# A nanobody against a DUF1905 domain-containing protein

The target is a DUF1905 domain-containing protein from the Patescibacteria group.

Target sequence: MKKVLVKKNLGKKVKKIKKYKLTLKVWKWPGDGAWHFVTLPKNLYTEIRGIHGKGMVPIRTTVYKTTWDNSLFPHTQSQSYILAIRKSVRNAEGIFEGDEIPVSFVLR

Starting nanobody, numbered sequentially along the chain: EVQLVESGGGLVQAGESLRLSCAASGSLTSNTVVGWYRQPPGKQREGVAAIGRGGTLRYAESVKGRFAISKANAKNTVYLQMNSLRPEDTAVYYCKVYKDGKIYWGQGTQVTVSS

A model of the two together, with the target as the first chain:
Amino acid sequence: MKKVLVKKNLGKKVKKIKKYKLTLKVWKWPGDGAWHFVTLPKNLYTEIRGIHGKGMVPIRTTVYKTTWDNSLFPHTQSQSYILAIRKSVRNAEGIFEGDEIPVSFVLR
Amino acid sequence: EVQLVESGGGLVQAGESLRLSCAASGSLTSNTVVGWYRQPPGKQREGVAAIGRGGTLRYAESVKGRFAISKANAKNTVYLQMNSLRPEDTAVYYCKVYKDGKIYWGQGTQVTVSS
């Protein structure tokens, strides 16, 4: 059962844990870097921005058998977060542009 | 070190089938990621199908329902069954293996589909 976020004092910490689970399509950023992203649904932009505030949101992401730490990047033009699927993850899991992949993450 | 050799390409008419094979010189395991990529004339190499860690199958949208990837670990071989071929499937097809942090590519095999 999730608890209300309470700031710890003196080495104790109560953290709010919500695990997000989504099936998202991988798209490639146009340009030389060959960056790959997934785009979160707009309702999560409102929800997560309400929790975290402005800026990039530190997360821990899992796709298939690979877990890594990264950030949600706010893309204000579309009012969405995007999440990079780094090259090492794509190679380890056989992910390519256009794939629909199961993405889960928690806020850090 | 893994070496990969593709075979089974050729010239076929639209609607026909081909089966590509990729022989690997090293052992394929459940942790070895395998895939097929293709390079159409004048275009960049693109993903076609993959078997990820734990056996999860992935397909490009353009080939779903027509192509099937498989691997026979005991034979160190990866296959791509290609059915209902279309002229836009014309490309050089490459086998890819990701093992122990390294990427290995085959030499490619030409598939040409005439209308």
């Amino acid at each position: 059962m999730k608890k209300v976020l309470v700031k710890k004092n003196l080495g104790k910490k109560v953290k709010k844990i919500k695990k997000y689970k989504l099936t998202l399509k991988v798209w490639k950023w146009p340009g030389d870097g060959a960056w790959h992203f997934v785009t979160l649904p707009k309702n999560l932009y409102t929800e997560i921005r309400g929790i975290h505030g402005k800026g990039m949101v530190p997360i821990r992401t899992t796709v298939y058998k690979t877990t890594w730490d990264n950030s949600l990047f706010p893309h204000t033009q579309s009012q969405s977060y995007i999440l990079a699927i780094r090259k090492s993850v794509r190679n380890a899991e056989g992910i390519f542009e256009g794939d629909e992949i199961p993405v889960s993450f928690v806020l850090r | 070190e893994v070496q990969l050799v593709e075979s089974g390409g050729g010239l076929v008419q639209a609607g026909e089938s081909l089966r590509l094979s990729c022989a690997a010189s090293g052992s394929l395991t459940s942790n070895t990621v395998v895939g097929w990529y293709r390079q159409p004339p004048g275009k960049q190499r693109e993903g076609v199908a993959a078997i990820g860690r734990g056996g999860t199958l992935r397909y490009a949208e353009s080939v779903k329902g027509r192509f099937a990837i498989s691997k026979a670990n005991a034979k160190n071989t990866v296959y791509l069954q290609m059915n209902s071929l279309r002229p836009e499937d014309t490309a050089v097809y490459y086998c890819k293996v990701y093992k122990d942090g390294k990427i290995y590519w085959g030499q490619g095999t030409q598939v040409t589909v005439s209308s």

All structures and binding changes described here were predicted computationally, not measured.

## CDR2 and the target's Y64 and E93

The first trial, R53S+R58K, was expected to leave binding about where it was, and the starting design stayed. The binder's R53 had lain against the target's K65 and A92, hydrogen-bonded to T66 and the A92 backbone, and formed a salt bridge with E93. Serine kept only a hydrogen bond to E93. At binder position 58, lysine lost arginine's hydrogen bond to the target's Y64 but still lay along Y64, F96 and D99, bonding to the backbone of E93 and now G94. A long, positive side chain there may have sufficed to hold the pose.

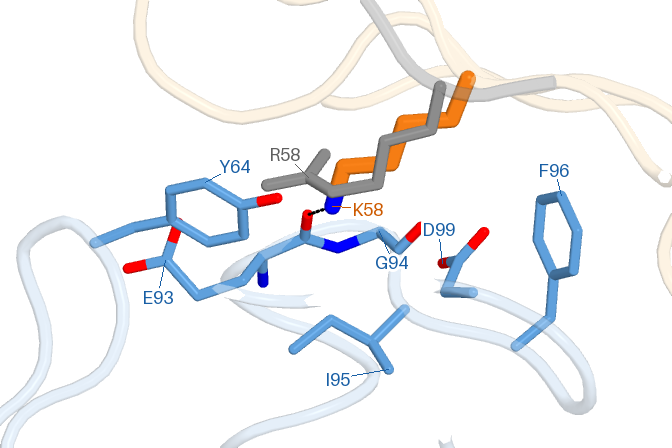
R58K beside the target's Y64, E93, G94, F96 and D99, with the old side chain gray, the new one orange and target residues blue. These views use one predicted model apiece and draw its polar contacts as dashes; the text goes by what most predictions agree on, which may be fewer bonds.

V33L+T56Y+R58S was expected to hurt badly. The variant could not be placed reliably on the target, so only the old contacts offered clues. The binder's V33 had grazed target residues N91 to G94, and its T56 had rested on Y64. Both became bulkier, while serine was probably too short to reach the backbone groups that R58 had bound.

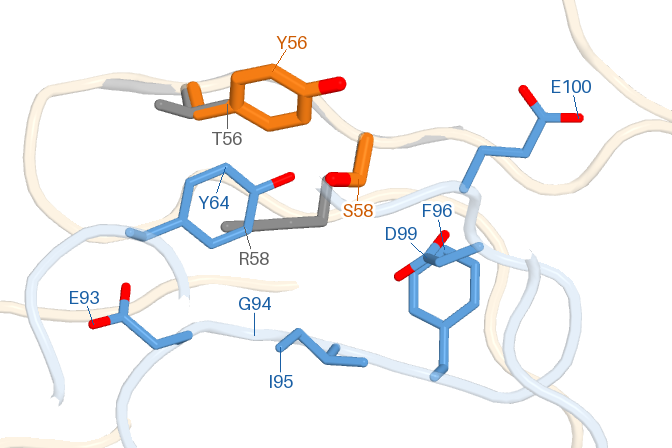
R58S and T56Y, overlaid on the earlier pose, near the target's Y64, E93, F96 and D99.

With R58H+I103F, the model expected the changes to hurt, and it found no dependable binding mode. Histidine is shorter than arginine and mostly neutral, plausibly a poor match for backbone carbonyls and the target's acidic D99. Phenylalanine also put a rigid ring where the binder's I103 had met the target's N91.

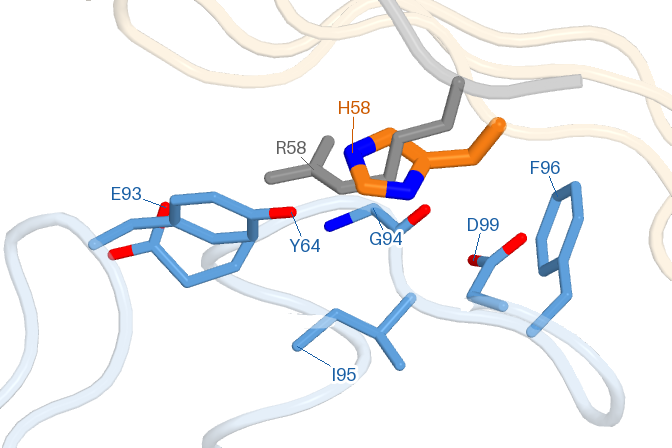
R58H with the target's Y64, E93, G94, F96 and D99.

R53S+Y59L was also expected to hurt, and left the pose uncertain. The binder's Y59 had only brushed the target's F96 and D99. Since R53S had been tolerated alongside R58K, losing the arginine's contacts was not a sufficient explanation. Y59 may have helped support CDR2.

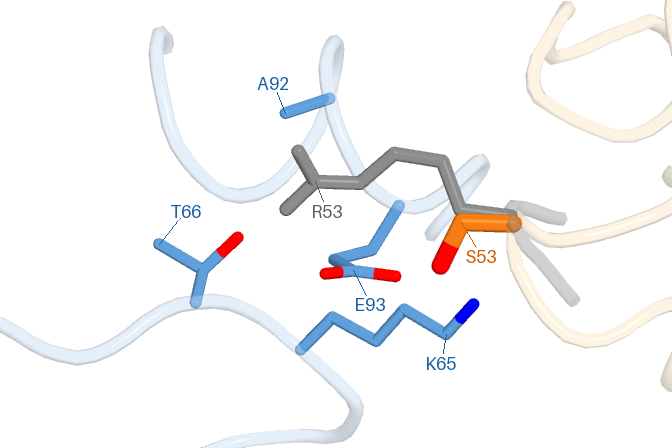
R53S, overlaid on the earlier pose, near the target's K65, T66, A92 and E93.

## CDR1 and CDR2 at the target's N91 to G94

The next trial, V33Y+G52H, was expected to hurt severely. No convincing complex emerged. The binder's V33 and G52 had both sat just within reach of the target's E93, and rings in place of such small residues may have kept the surfaces from closing.

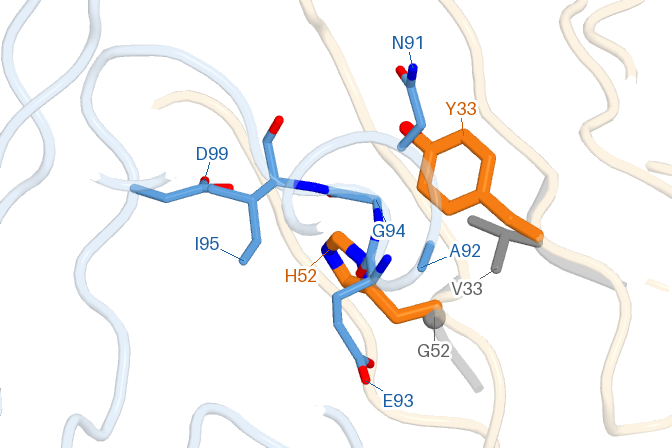
G52H and V33Y, overlaid on the earlier pose, near the target's N91 to I95 and D99.

For V33I+R53N+G54T, the expectation was again that it would hurt a great deal, with no settled pose. Asparagine could not reproduce the binder's R53 salt bridge to the target's E93. Threonine replaced a flexible glycine at the edge of the target's K65, and isoleucine enlarged binder position 33. Any of these could have contributed.

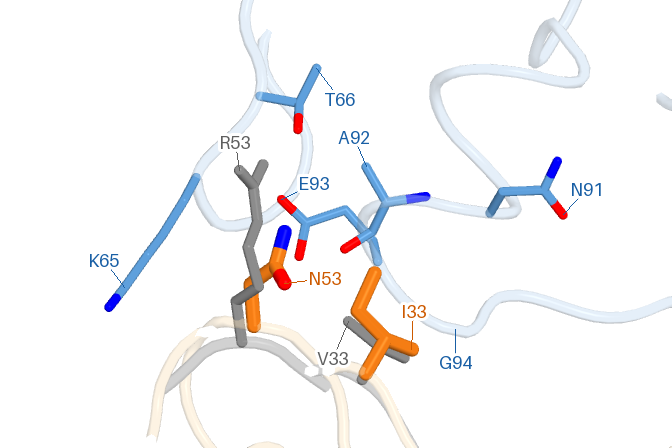
R53N and V33I, overlaid on the earlier pose, near the target's K65, T66 and N91 to G94.

## CDR2 and the target's G94 to D99

A50V+R58K+I103L was expected to help, and became the best design so far. The binder's A50 had met only the target's G94, whereas valine also reached F96, giving that aromatic ring a nonpolar partner. The binder's K58 bonded to the backbone of the target's E93 and G94 and formed a salt bridge with D99, although it left Y64. L103 made lighter contact with the target's N91 than isoleucine had.

Elsewhere, the binder's Q44 gained a hydrogen bond to the target's K28, and its R53 one to the K65 backbone, while the binder's T56 and K96 lost their hold on Y64 and N91, respectively. The added packing and charge pairing were plausible reasons for the gain, but no mutation was tested alone.

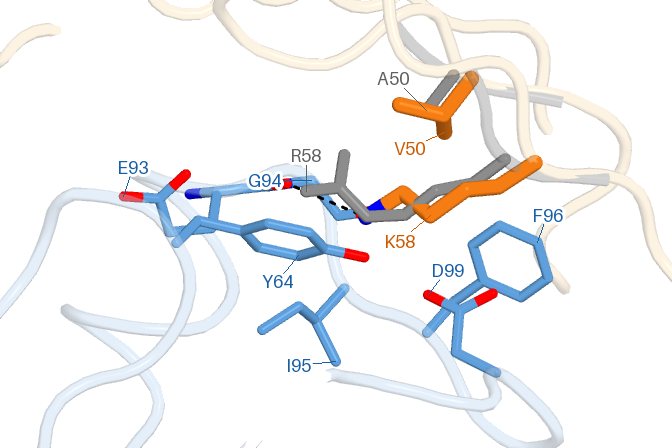
R58K and A50V with the target's Y64, E93, G94, F96 and D99.

On that background, K58R+G101D was expected to help further and was carried forward. The restored arginine kept lysine's backbone bonds and salt bridge to the target's D99, and again lay against Y64 and hydrogen-bonded to it. Its broad guanidinium group can serve several partners at once. It no longer rested on F96, however, and the binder's R53 lost its bond to the K65 backbone. Binder position 101 had no lasting target contact as either residue, so the contacts pointed to arginine without excluding an indirect role for aspartate.

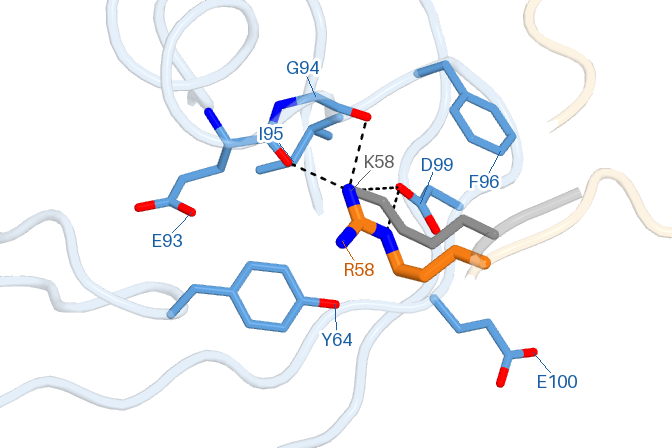
K58R with the target's Y64, E93, G94, F96 and D99.

R53N+Y59W was expected to hurt heavily, and its placement was unreliable. In the best design so far, the binder's R53 spanned the target's K65, T66 and E93, a reach that short, neutral asparagine probably lacked. Tryptophan also added bulk where the binder's Y59 just skimmed the target's F96.

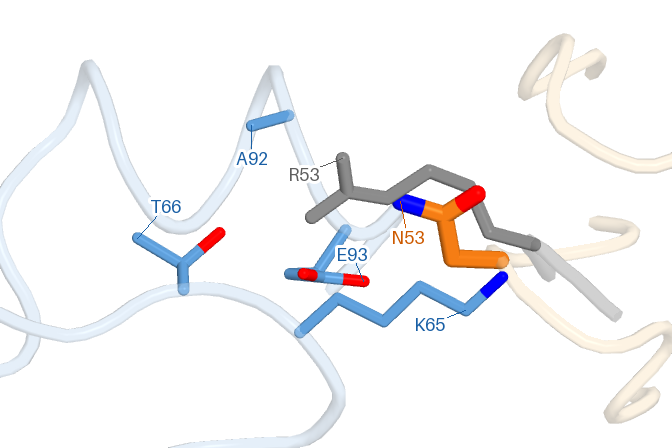
R53N with the target's K65, T66, A92 and E93.

R58Y+Y59N, too, was expected to hurt a lot. The complex was too uncertain for new contacts to be read. Tyrosine can donate a hydrogen bond, but it could not replace the charge that the binder's R58 paired with the target's D99. The neighboring binder position lost its aromatic ring at the same time.

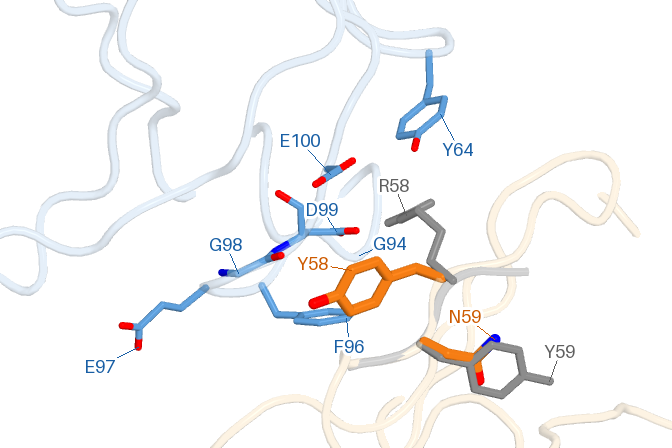
R58Y and Y59N, overlaid on the earlier pose, near the target's Y64, G94, F96 and D99.

In the following trial, R58W+L103K was expected to hurt greatly, again without a credible pose. Tryptophan offered surface area but no charge for the target's D99, and lysine placed a charge where the binder's L103 had grazed the target's N91. Size alone did not seem to satisfy binder position 58.

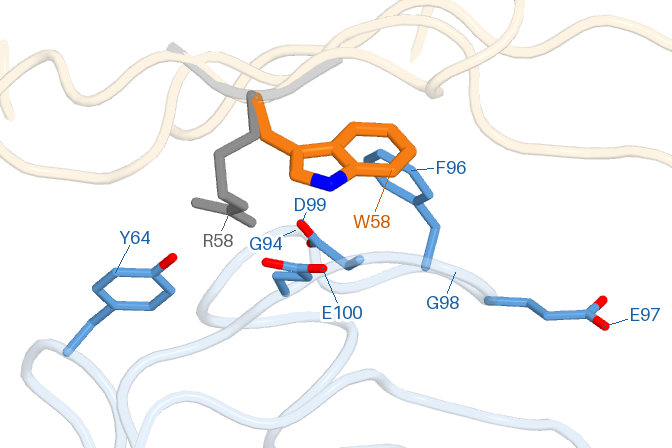
R58W, overlaid on the earlier pose, near the target's Y64, G94, F96 and D99.

## CDR3 and the target's N91 and A92

Y98H+L103Q was expected to hurt markedly. The binder's Y98 had rested against the target's helical N91 and A92, with L103 at the margin. A smaller ring and a polar amide may have covered this patch less well, though the model gave no trustworthy arrangement to inspect.

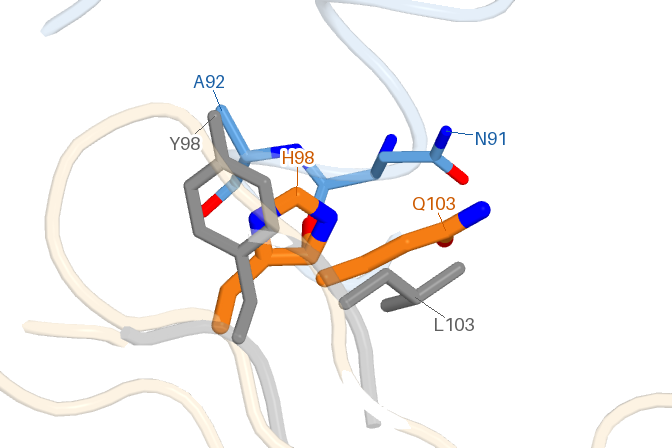
Y98H and L103Q with the target's N91 and A92.

V33P+V50A+Y98F was expected to do considerable harm, and the pose was unresolved. Alanine gave up the bulk with which the binder's V50 reached the target's F96, and proline constrained the CDR1 backbone. Phenylalanine kept the ring that had faced the target's N91 and A92 but lacked the hydroxyl, for which no hydrogen bond to the target had been seen.

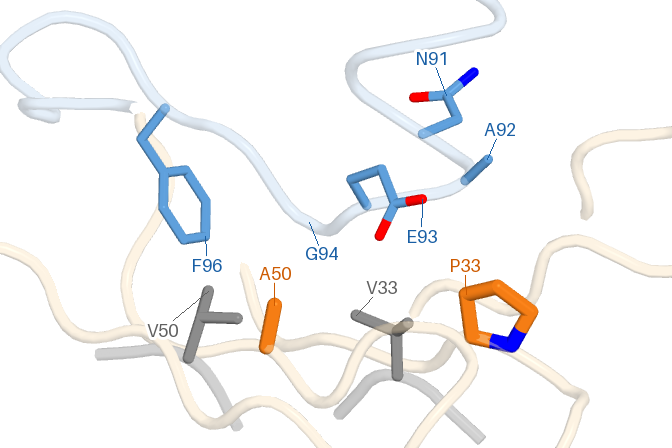
V50A and V33P with the target's N91 to G94 and F96.

The model expected R53T+Y98M to hurt substantially and could not dock the variant with confidence. Threonine removed the binder's charge opposite the target's E93, while methionine exchanged the flat ring over N91 and A92 for a flexible chain. Weakening both sites together may have been too much.

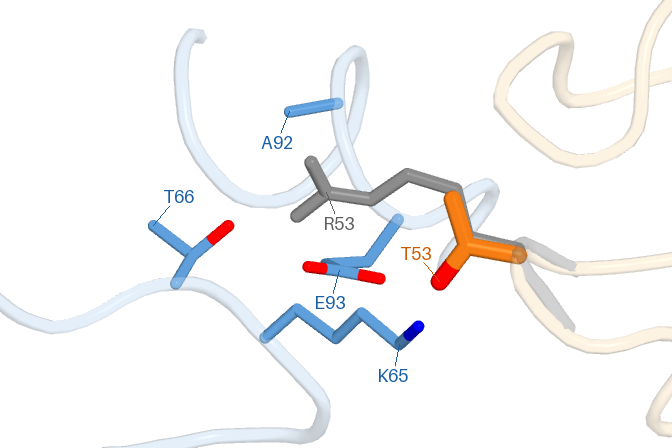
R53T, overlaid on the earlier pose, near the target's K65, T66, A92 and E93.

## Binder position 50 and the target's F96

V50N+Y59L was expected to hurt sharply, with no clear binding mode. The binder's V50 had lain against the target's G94 and F96, where a polar amide would probably shed water with little in return. Y59L had also appeared in an earlier unfavorable variant, so the blame could not be assigned to asparagine alone.

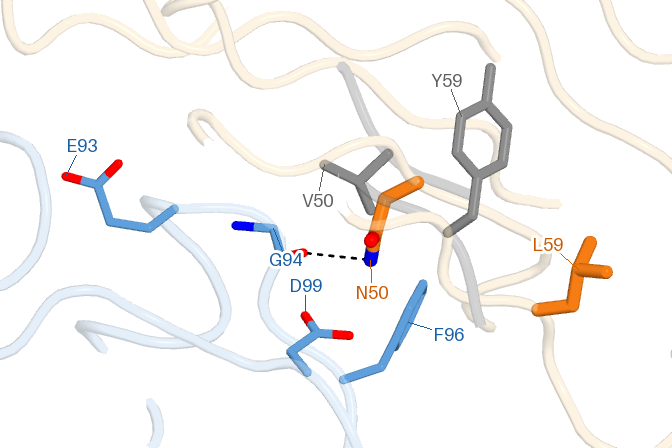
V50N and Y59L with the target's E93, G94, F96 and D99.

T29S+V33P+V50A was expected to hurt, though here the contacts could be read. The binder's A50 kept the target's G94 but lost F96, P33 settled against A92, and position 29 had no stable contact before or after. The binder's R53 moved from the target's K65 toward A92, and its T56 returned to Y64. Losing the F96 contact was a plausible cost. V33P+V50A had fared worse with Y98F than with T29S, hinting that the tyrosine's hydroxyl mattered in a way the contacts did not explain.

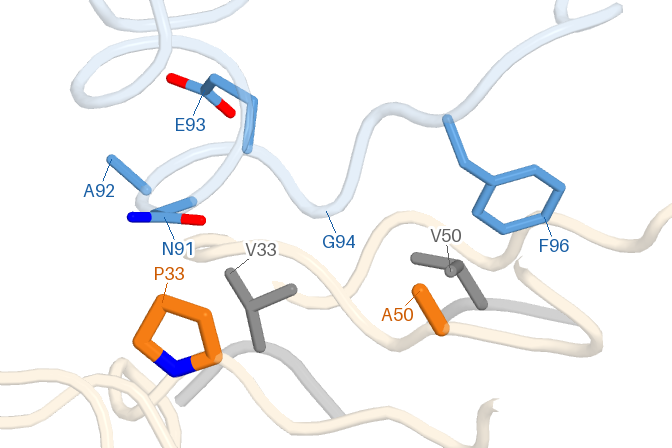
V50A and V33P beside the target's A92, G94 and F96.

## CDR1 and the target's K65 and A92

N31D+K96N was expected to help, and it became the best design so far. The binder's N31 had made no lasting contact, but aspartate, similar in size and negatively charged, formed a salt bridge with the target's K65. The binder's K96 had only grazed the target's N91, and asparagine made no persistent contact. The new charge pair was the likeliest explanation, although removing a positive charge near a lysine-rich target might also have contributed.

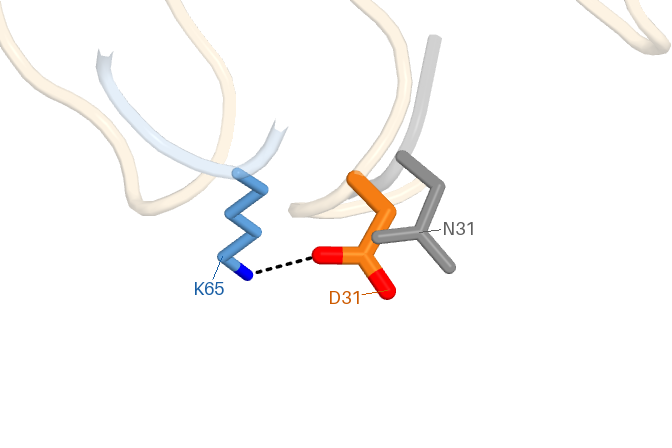
N31D with the target's K65.

D31W+R53Y was expected to hurt badly. The pose shifted, and the binder's W31 made no stable contact in place of the salt bridge to the target's K65. The binder's Y53 still leaned on K65 but lost arginine's hydrogen bonds to T66 and the K65 backbone, along with the salt bridge to E93. Aromatic bulk appeared to be a poor substitute for complementary charge.

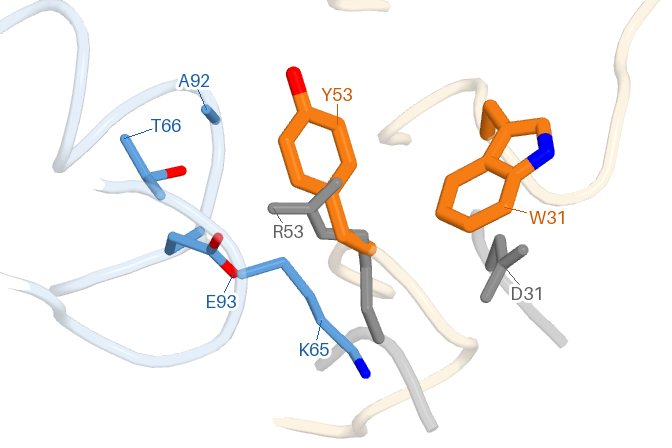
R53Y and D31W with the target's K65, T66, A92 and E93.

V33I+Y98K was expected to hurt severely, and no reliable complex was found. Lysine removed the binder's ring from the target's N91 and A92 and brought a positive charge to that uncharged pair. Isoleucine may also have crowded the spot where the binder's V33 skimmed the target's A92 to G94.

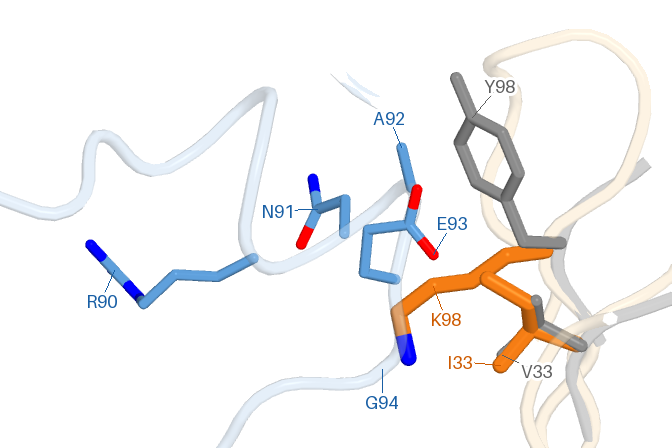
Y98K and V33I, overlaid on the earlier pose, near the target's R90 to G94.

## The interface as a whole

The best design overall carried N31D+A50V+K96N+G101D+I103L, with arginine restored at position 58. It was predicted to bind far better than the starting nanobody, although confidence in its modelled interface was only moderate.

Final sequence: EVQLVESGGGLVQAGESLRLSCAASGSLTSDTVVGWYRQPPGKQREGVAVIGRGGTLRYAESVKGRFAISKANAKNTVYLQMNSLRPEDTAVYYCNVYKDDKLYWGQGTQVTVSS

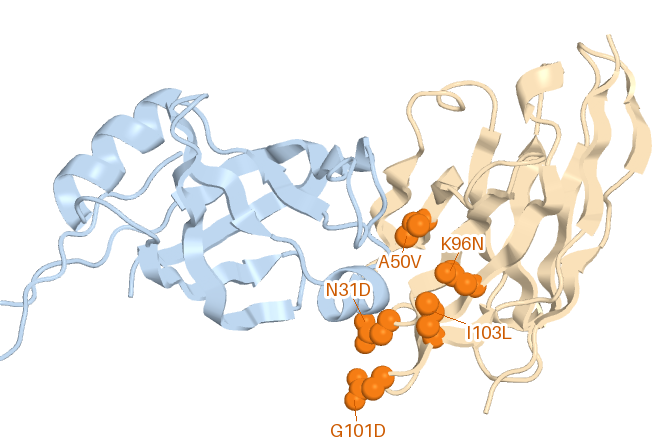
The whole final complex, with the target pale blue, the binder pale orange and side chains that differ from the start as orange spheres.

The predictions favored complementary charges around a small nonpolar contact. Binder position 58 called for a long, positive side chain, preferably arginine, to engage the target's Y64, D99 and the backbone of E93 and G94. Arginine at 53 linked the target's K65, T66 and E93, though serine was tolerated in one combination, and aspartate at 31 paired with K65. Valine at 50 suited the target's G94 and F96, while tyrosine at 98 and leucine at 103 covered the helix at N91 and A92. The framework's Q44 added a hydrogen bond to the target's K28.

Because mutations always came in groups, the warnings were inferences too. The predictions argued against uncharged residues at binder position 58, aromatics in place of the charges at 31 and 53, and a smaller or polar residue at 50. They also favored leaving the binder's V33, Y59 and Y98 alone and keeping its glycines at 52 and 54, even where direct contact with the target was slight.